Client: The target is a BrnT family toxin from Pseudomonadota: MDIHFQHRGTTFVWNDAKASGNLNKHGVSFEEAVTVFDDPMLVVQDASRNDQTRDAVIGFDLHTRLLFVVYVEIQDDGLRIISARRATRKEEAIYAQ

The starting minibinder is: METEEELREKLIEAFDELEQYFEEYGIEKHAKIVRELKKLAKESSLEELKEAFRKAAKGVEDPLKDYLKIIARRIEKFLEKR

Consultant: All structures and outcomes here are computed predictions, so real binding may differ.

Client: Tyr21, in binder helix 1, lies against target Leu62 and His63 and hydrogen-bonds to the histidine. Is Tyr21Val affinity-enhancing, affinity-reducing or affinity-neutral?

Consultant: Strongly affinity-reducing, in the prediction. The mutant has no reliable placement on the target, so the starting design remains the incumbent. Valine probably gives up a link to target His63 that nothing else in this sequence replaces.

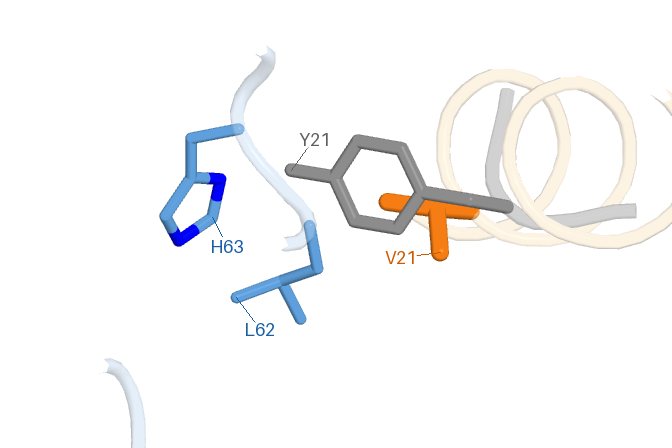
Tyr21Val, with the old side chain gray, the new one orange, and target Leu62 and His63 blue. Here and below, any dashes link polar atoms that lie close in one sampled model; a bond that most other predictions lack is treated as absent in the text.

Client: Tyr67, in binder helix 4, rests on target Phe60 and Thr64. Suppose someone swaps in Tyr67Val. Is that an upgrade for binding?

Consultant: No, a large predicted downgrade, with no trustworthy docking arrangement. The incumbent stays. Losing the ring's packing may matter in this sequence, or valine, which branches close to the backbone, may suit the helix poorly.

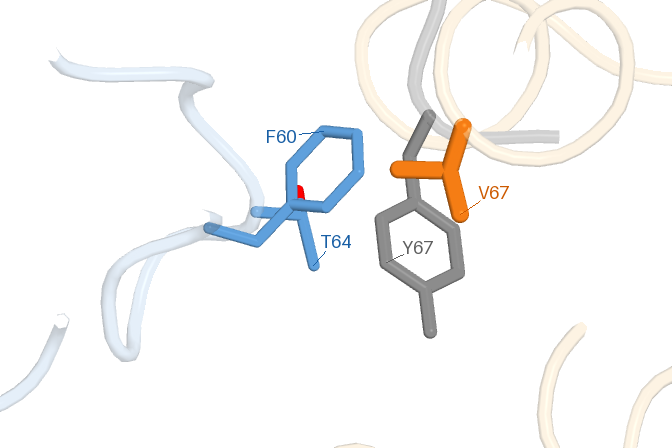
Tyr67Val beside target Phe60 and Thr64.

Client: Binder Glu17 forms a salt bridge with target Arg8, binder Tyr25 has no steady partner, and binder Arg73 pairs with target Glu92 while touching Ala96. Is Glu17Lys with Tyr25Arg and Arg73Lys an upgrade over the incumbent?

Consultant: Yes, it's a predicted upgrade, and all three carry forward. Both salt bridges disappear. Lys17 hydrogen-bonds to the target's Asp38 backbone despite the positive Arg8 nearby, Lys73 still touches target Ala96, and Arg25 has no steady contact. Binder Arg74 gains a bond to the target's Tyr95 backbone. These bonds may help, but no single edit can take the credit.

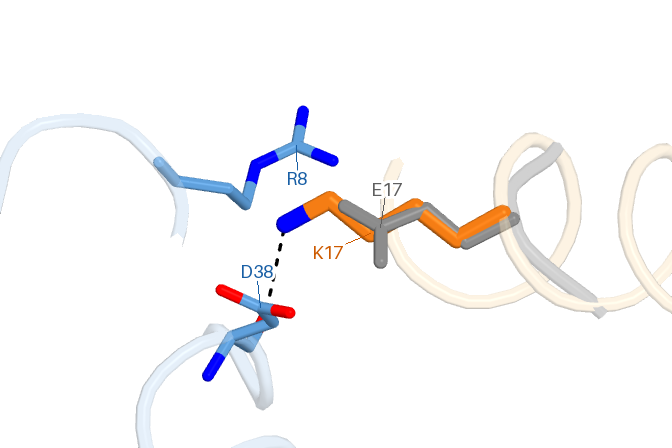
Glu17Lys beside target Arg8 and Asp38.

Client: Ile71, in binder helix 4, only grazes target Met41, Phe60 and Tyr95. Weaker or stronger: the binder with Ile71Trp?

Consultant: Much weaker, as modelled, so isoleucine stays. No dependable complex emerges. Light contact need not mean spare room, and tryptophan is probably too bulky here.

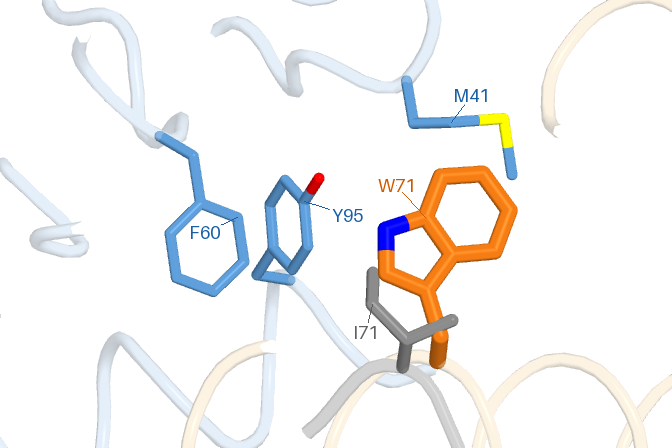
Ile71Trp with target Met41, Phe60 and Tyr95.

Client: Arg74, in binder helix 4, hydrogen-bonds to the target backbone at Met41 and Tyr95 and leans on Met41 and Ala96. What's the binding verdict on Arg74Leu?

Consultant: Indifferent: no real change is predicted, and arginine stays. Leucine loses the hydrogen bonds but nestles against target Met41, Tyr95 and Ala96, so nonpolar contact plausibly compensates.

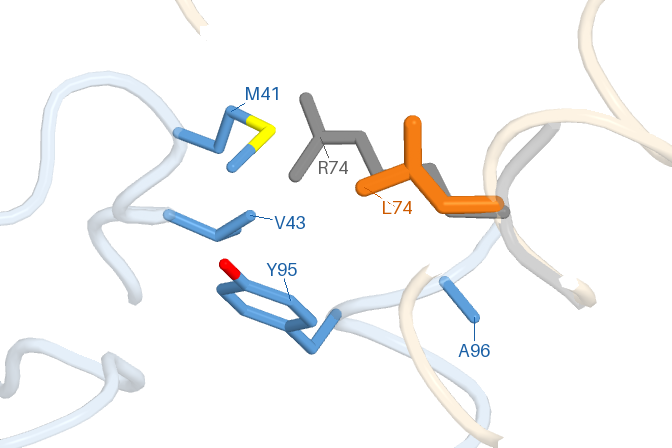
Arg74Leu with target Met41, Val43, Tyr95 and Ala96.

Client: Binder Leu18 touches target Thr64, binder Arg74 has those same contacts, and binder Lys77 brushes target Ala96. How would you categorise Leu18Phe with Arg74Ala and Lys77His?

Consultant: Sharply affinity-reducing, by the prediction, and none is kept. Phe18 adds contact with target Leu62, and His77 bonds to the target's Ala96 backbone, but Ala74 retains only target Ala96. Shortening that side chain may be costly, though the edits cannot be separated.

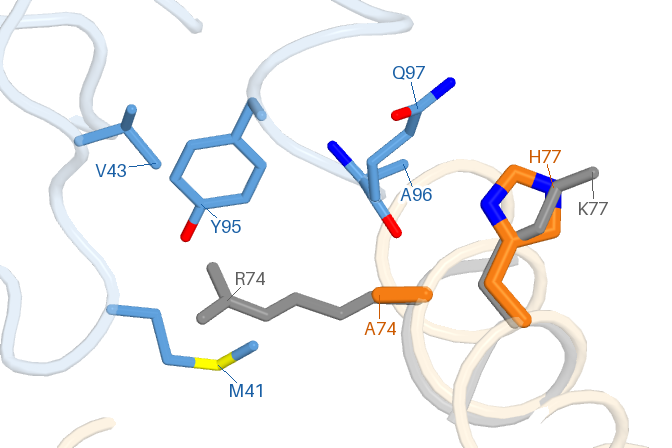
Arg74Ala and Lys77His with target Met41, Tyr95, Ala96 and Gln97.

Client: Binder Tyr21 still touches target Leu62 and bonds to His63. Suppose someone swaps Tyr21Val into the present incumbent. Is that an upgrade?

Consultant: Yes, a predicted upgrade, and it carries forward. Val21 touches target Leu62, while binder Arg25 now hydrogen-bonds to target His63 and the Leu62 backbone. The smaller residue probably lets arginine reach this loop. The earlier mutant had tyrosine at binder position 25, which could explain why the same edit fares so differently.

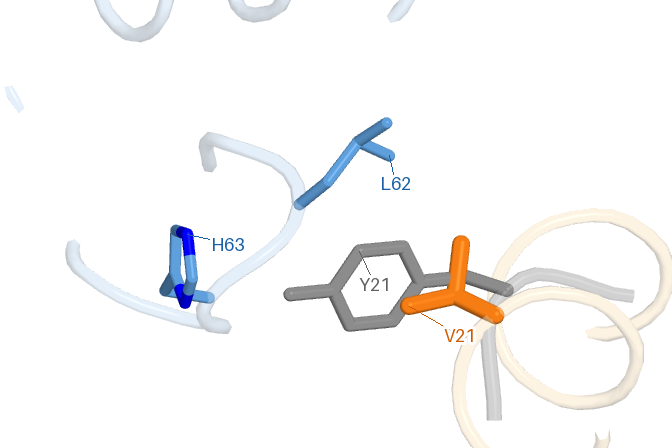
Tyr21Val beside target Leu62 and His63.

Client: Binder Arg35 and Phe53, in helices 2 and 3, have no lasting target contact. Binder Leu64, in helix 4, bonds through its backbone to target Thr64. Is Arg35Lys with Phe53Leu and Leu64Phe an upgrade over the incumbent?

Consultant: Yes, it's a modelled upgrade and becomes the incumbent. Phe64 keeps the backbone bond and adds packing against target Thr64, while Lys35 and Leu53 remain off the interface. The extra packing is a plausible cause, but the other edits could act through the binder's fold.

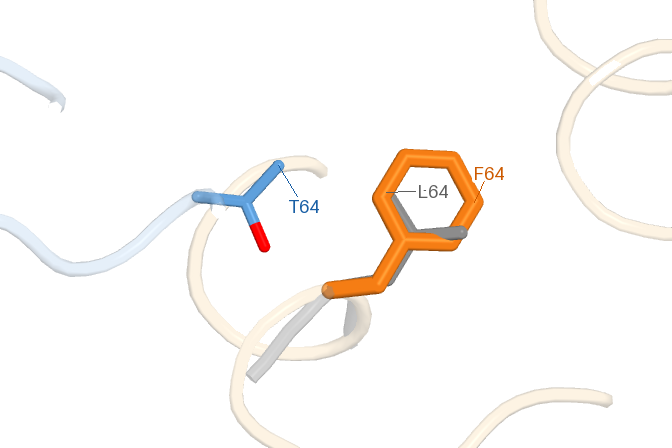
Leu64Phe beside target Thr64.

Client: Binder Arg74 now bonds to the target's Met41 backbone and touches Met41 and Ala96. Weaker or stronger with Arg74Lys?

Consultant: Neither, as predicted, so the incumbent holds. Lysine keeps the packing and bonds to the target's Tyr95 backbone instead, apparently an even trade.

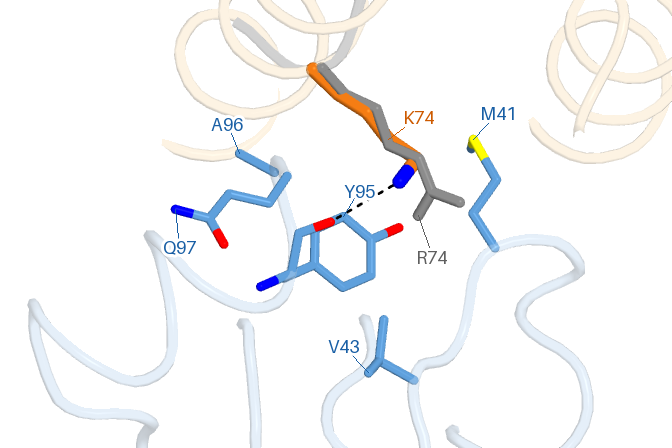
Arg74Lys with target Met41, Tyr95 and Ala96.

Client: Glu13, in binder helix 1, lies against target Pro40. What's the binding verdict on Glu13Ile?

Consultant: Indifferent: expected binding is about the same, and glutamate stays. Isoleucine also covers target Pro40, suggesting that this contact needs no charge. Binder Lys17 exchanges its bond to target Asp38 for contact with Leu62.

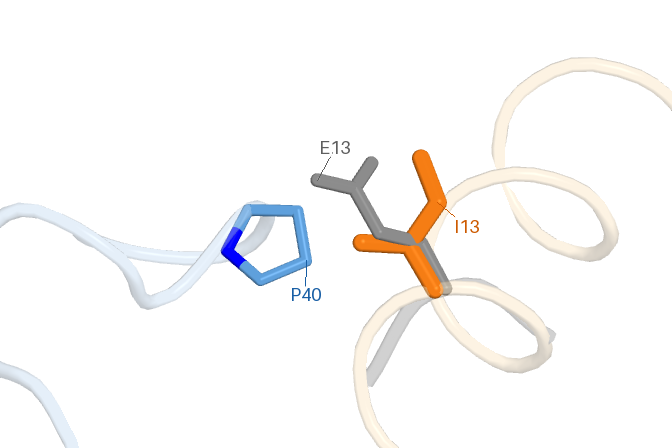
Glu13Ile beside target Pro40.

Client: Binder Arg25 bonds to target Leu62 and His63, binder Tyr67 covers target Phe60 and Thr64, and binder Arg74 meets target Met41 and Ala96. Categorise Arg25Ser with Tyr67Ala and Arg74Lys.

Consultant: Affinity-neutral in the prediction, and not adopted. Ser25 loses the loop bonds, Ala67 touches only target Phe60, and Lys74 bonds to the target's Tyr95 backbone. Binder Ile70 gains target Leu66. The contacts don't readily explain this tolerance, but a ring at binder position 67 appears dispensable in this setting.

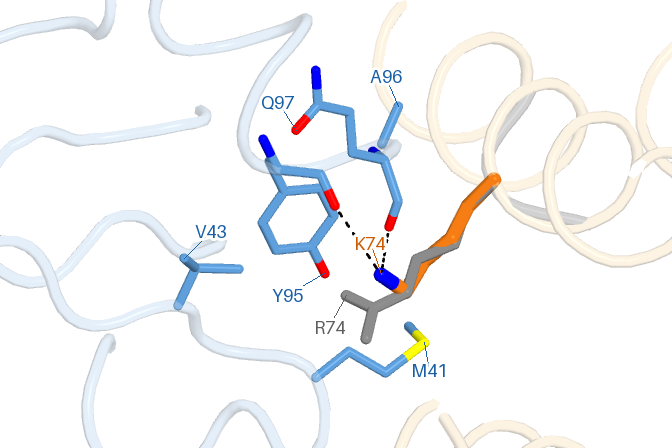
Arg74Lys with target Met41, Val43, Tyr95 and Ala96.

Client: Binder Glu13 and Ala14 sit against target Pro40, and binder Tyr67 against target Phe60 and Thr64. Suppose someone swaps in Glu13Thr, Ala14Ser and Tyr67Phe. Is that an upgrade?

Consultant: No, more of a wash, as modelled, and the incumbent stays. Thr13 keeps target Pro40, while Ser14 only skims that loop. Phe67 preserves both of tyrosine's contacts, so the hydroxyl probably adds little.

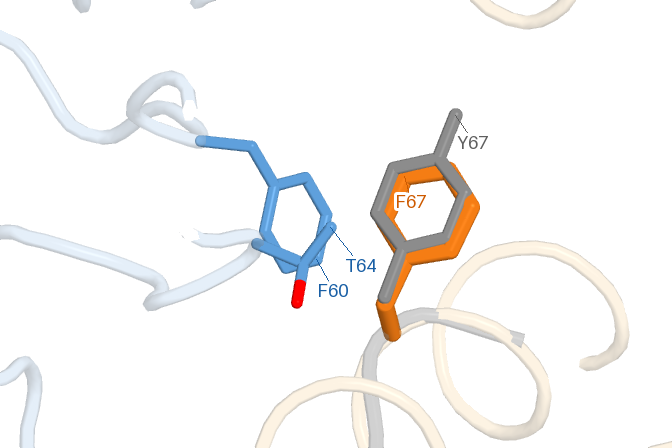
Tyr67Phe beside target Phe60 and Thr64.

Client: Binder Leu18 and Phe64 both touch target Thr64, while binder Arg25 bonds to target Leu62 and His63. Is Leu18Tyr with Arg25Tyr and Phe64Tyr an upgrade over the incumbent?

Consultant: No, it's a predicted sideways move and isn't kept. Tyr18 bonds to the target's Asp61 backbone and touches Leu62 and Thr64. Tyr25 merely rests on target His63, Tyr64 keeps only its backbone bond, and binder Lys17 loses its bond to target Asp38. Gains and losses may cancel.

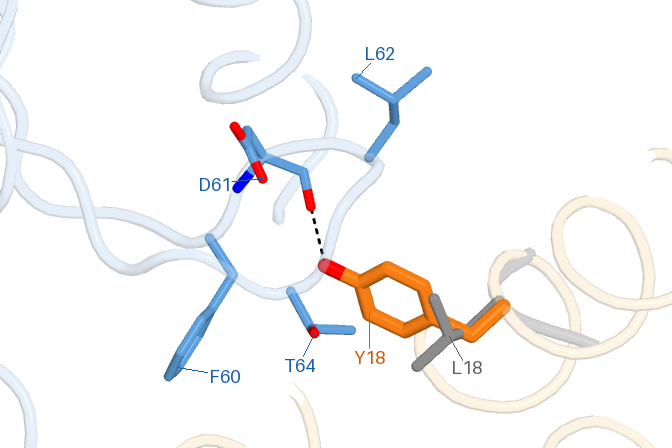
Leu18Tyr with target Phe60, Asp61, Leu62 and Thr64.

Client: Binder Lys10 lies across target Pro40 and Met41, binder Arg74 bonds to target Met41 and touches Ala96, and binder Lys77 meets target Gln97. Weaker or stronger with Lys10Leu, Arg74Leu and Lys77Ile?

Consultant: Weaker, by the prediction, so the incumbent holds. Leu10 keeps the same partners, but Leu74 sits on target Tyr95 and Ala96 without Met41, and Ile77 shifts to target Ala96. Binder Ile71 and Lys73 lose their packing too. Since Arg74Leu alone is neutral in an earlier incumbent, the other edits or the combination are likelier causes.

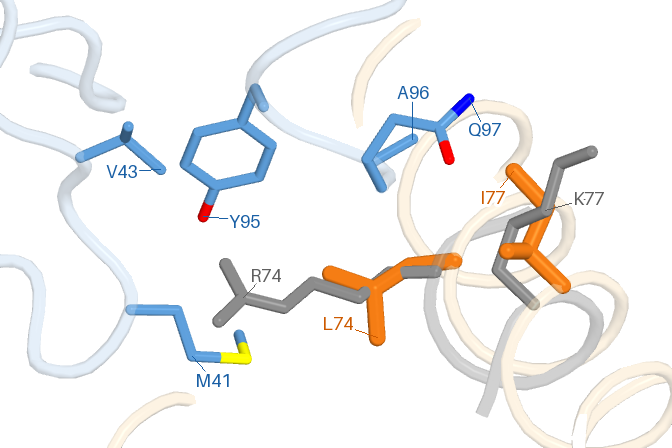
Arg74Leu and Lys77Ile with target Met41, Tyr95, Ala96 and Gln97.

Client: Ile70, in binder helix 4, fits against target Phe60, Glu92 and Tyr95. What's the binding verdict on Ile70Val?

Consultant: Indifferent: no real change is expected, and isoleucine stays. Valine reaches the same residues, so a slightly smaller branched side chain seems sufficient.

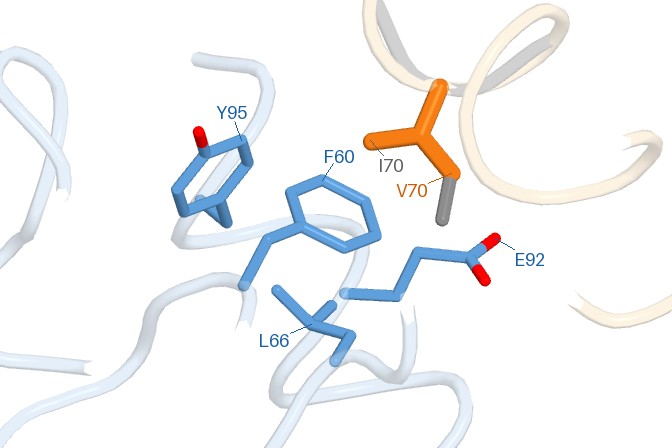
Ile70Val with target Phe60, Leu66, Glu92 and Tyr95.

Client: Binder Lys17 bonds to target Asp38 near Arg8, binder Arg25 bonds to target Leu62 and His63, and binder Tyr67 covers target Phe60 and Thr64. Categorise Lys17Ile with Arg25Glu and Tyr67Phe.

Consultant: Affinity-neutral, as computed, and not adopted. Ile17 and Glu25 make only glancing contacts, while Phe67 keeps the ring's packing. Removing the like charge near target Arg8, plus a salt bridge from binder Asp66 to target Arg89, may offset the lost hydrogen bonds.

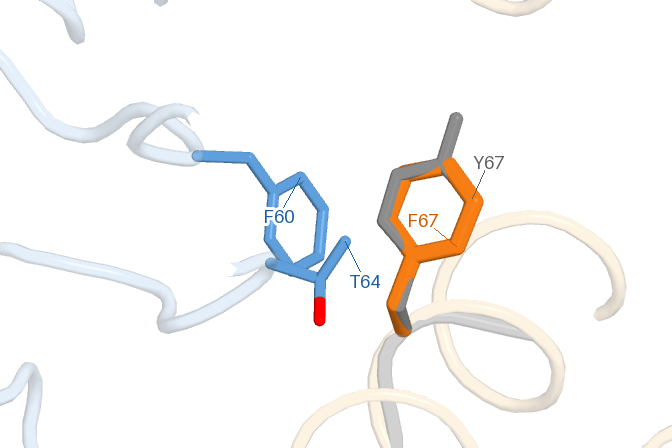
Tyr67Phe with target Phe60 and Thr64.

Client: Which design is best overall?

Consultant: The incumbent carrying Glu17Lys, Tyr21Val, Tyr25Arg, Arg35Lys, Phe53Leu, Leu64Phe and Arg73Lys. It is predicted to be far better than the start, with a confidently modelled interface: METEEELREKLIEAFDKLEQVFEERGIEKHAKIVKELKKLAKESSLEELKEALRKAAKGVEDPFKDYLKIIAKRIEKFLEKR

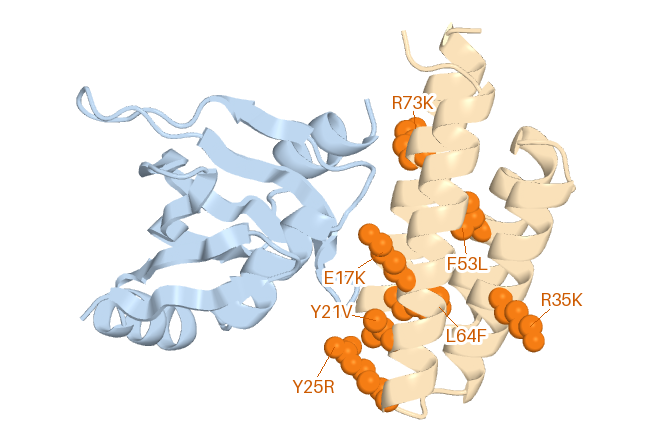
The whole final complex, with the target pale blue, the binder pale orange and side chains that differ from the start as orange spheres.

Client: What does this target want from a binder?

Consultant: The predictions favor two helices that combine nonpolar packing with hydrogen bonds to the target's backbone. In binder helix 1, positions 10, 11, 13 and 14 cover target Pro40 and Met41, and position 13 accepts charged, polar or nonpolar side chains. A small Val21 alongside a long Arg25 suits the target's Leu62 and His63 loop, although some combinations replace that arginine without evident cost.

In binder helix 4, Phe64, Tyr67, Ile70 and Ile71 supply largely nonpolar contact with target Thr64, Phe60 and Tyr95. Phenylalanine serves at binder position 67 and valine at 70. Position 74 accepts arginine, lysine or leucine, and both poorer mutants edited there lose its contact with target Met41.

The predictions argue against tryptophan at binder position 71 and, in the starting sequence, valine at 21 or 67. They also disfavor the combinations that strip the long, positive side chains from 74 and 77 together. Judge each edit with its neighbors, because the same substitution can help or harm predicted binding depending on what surrounds it.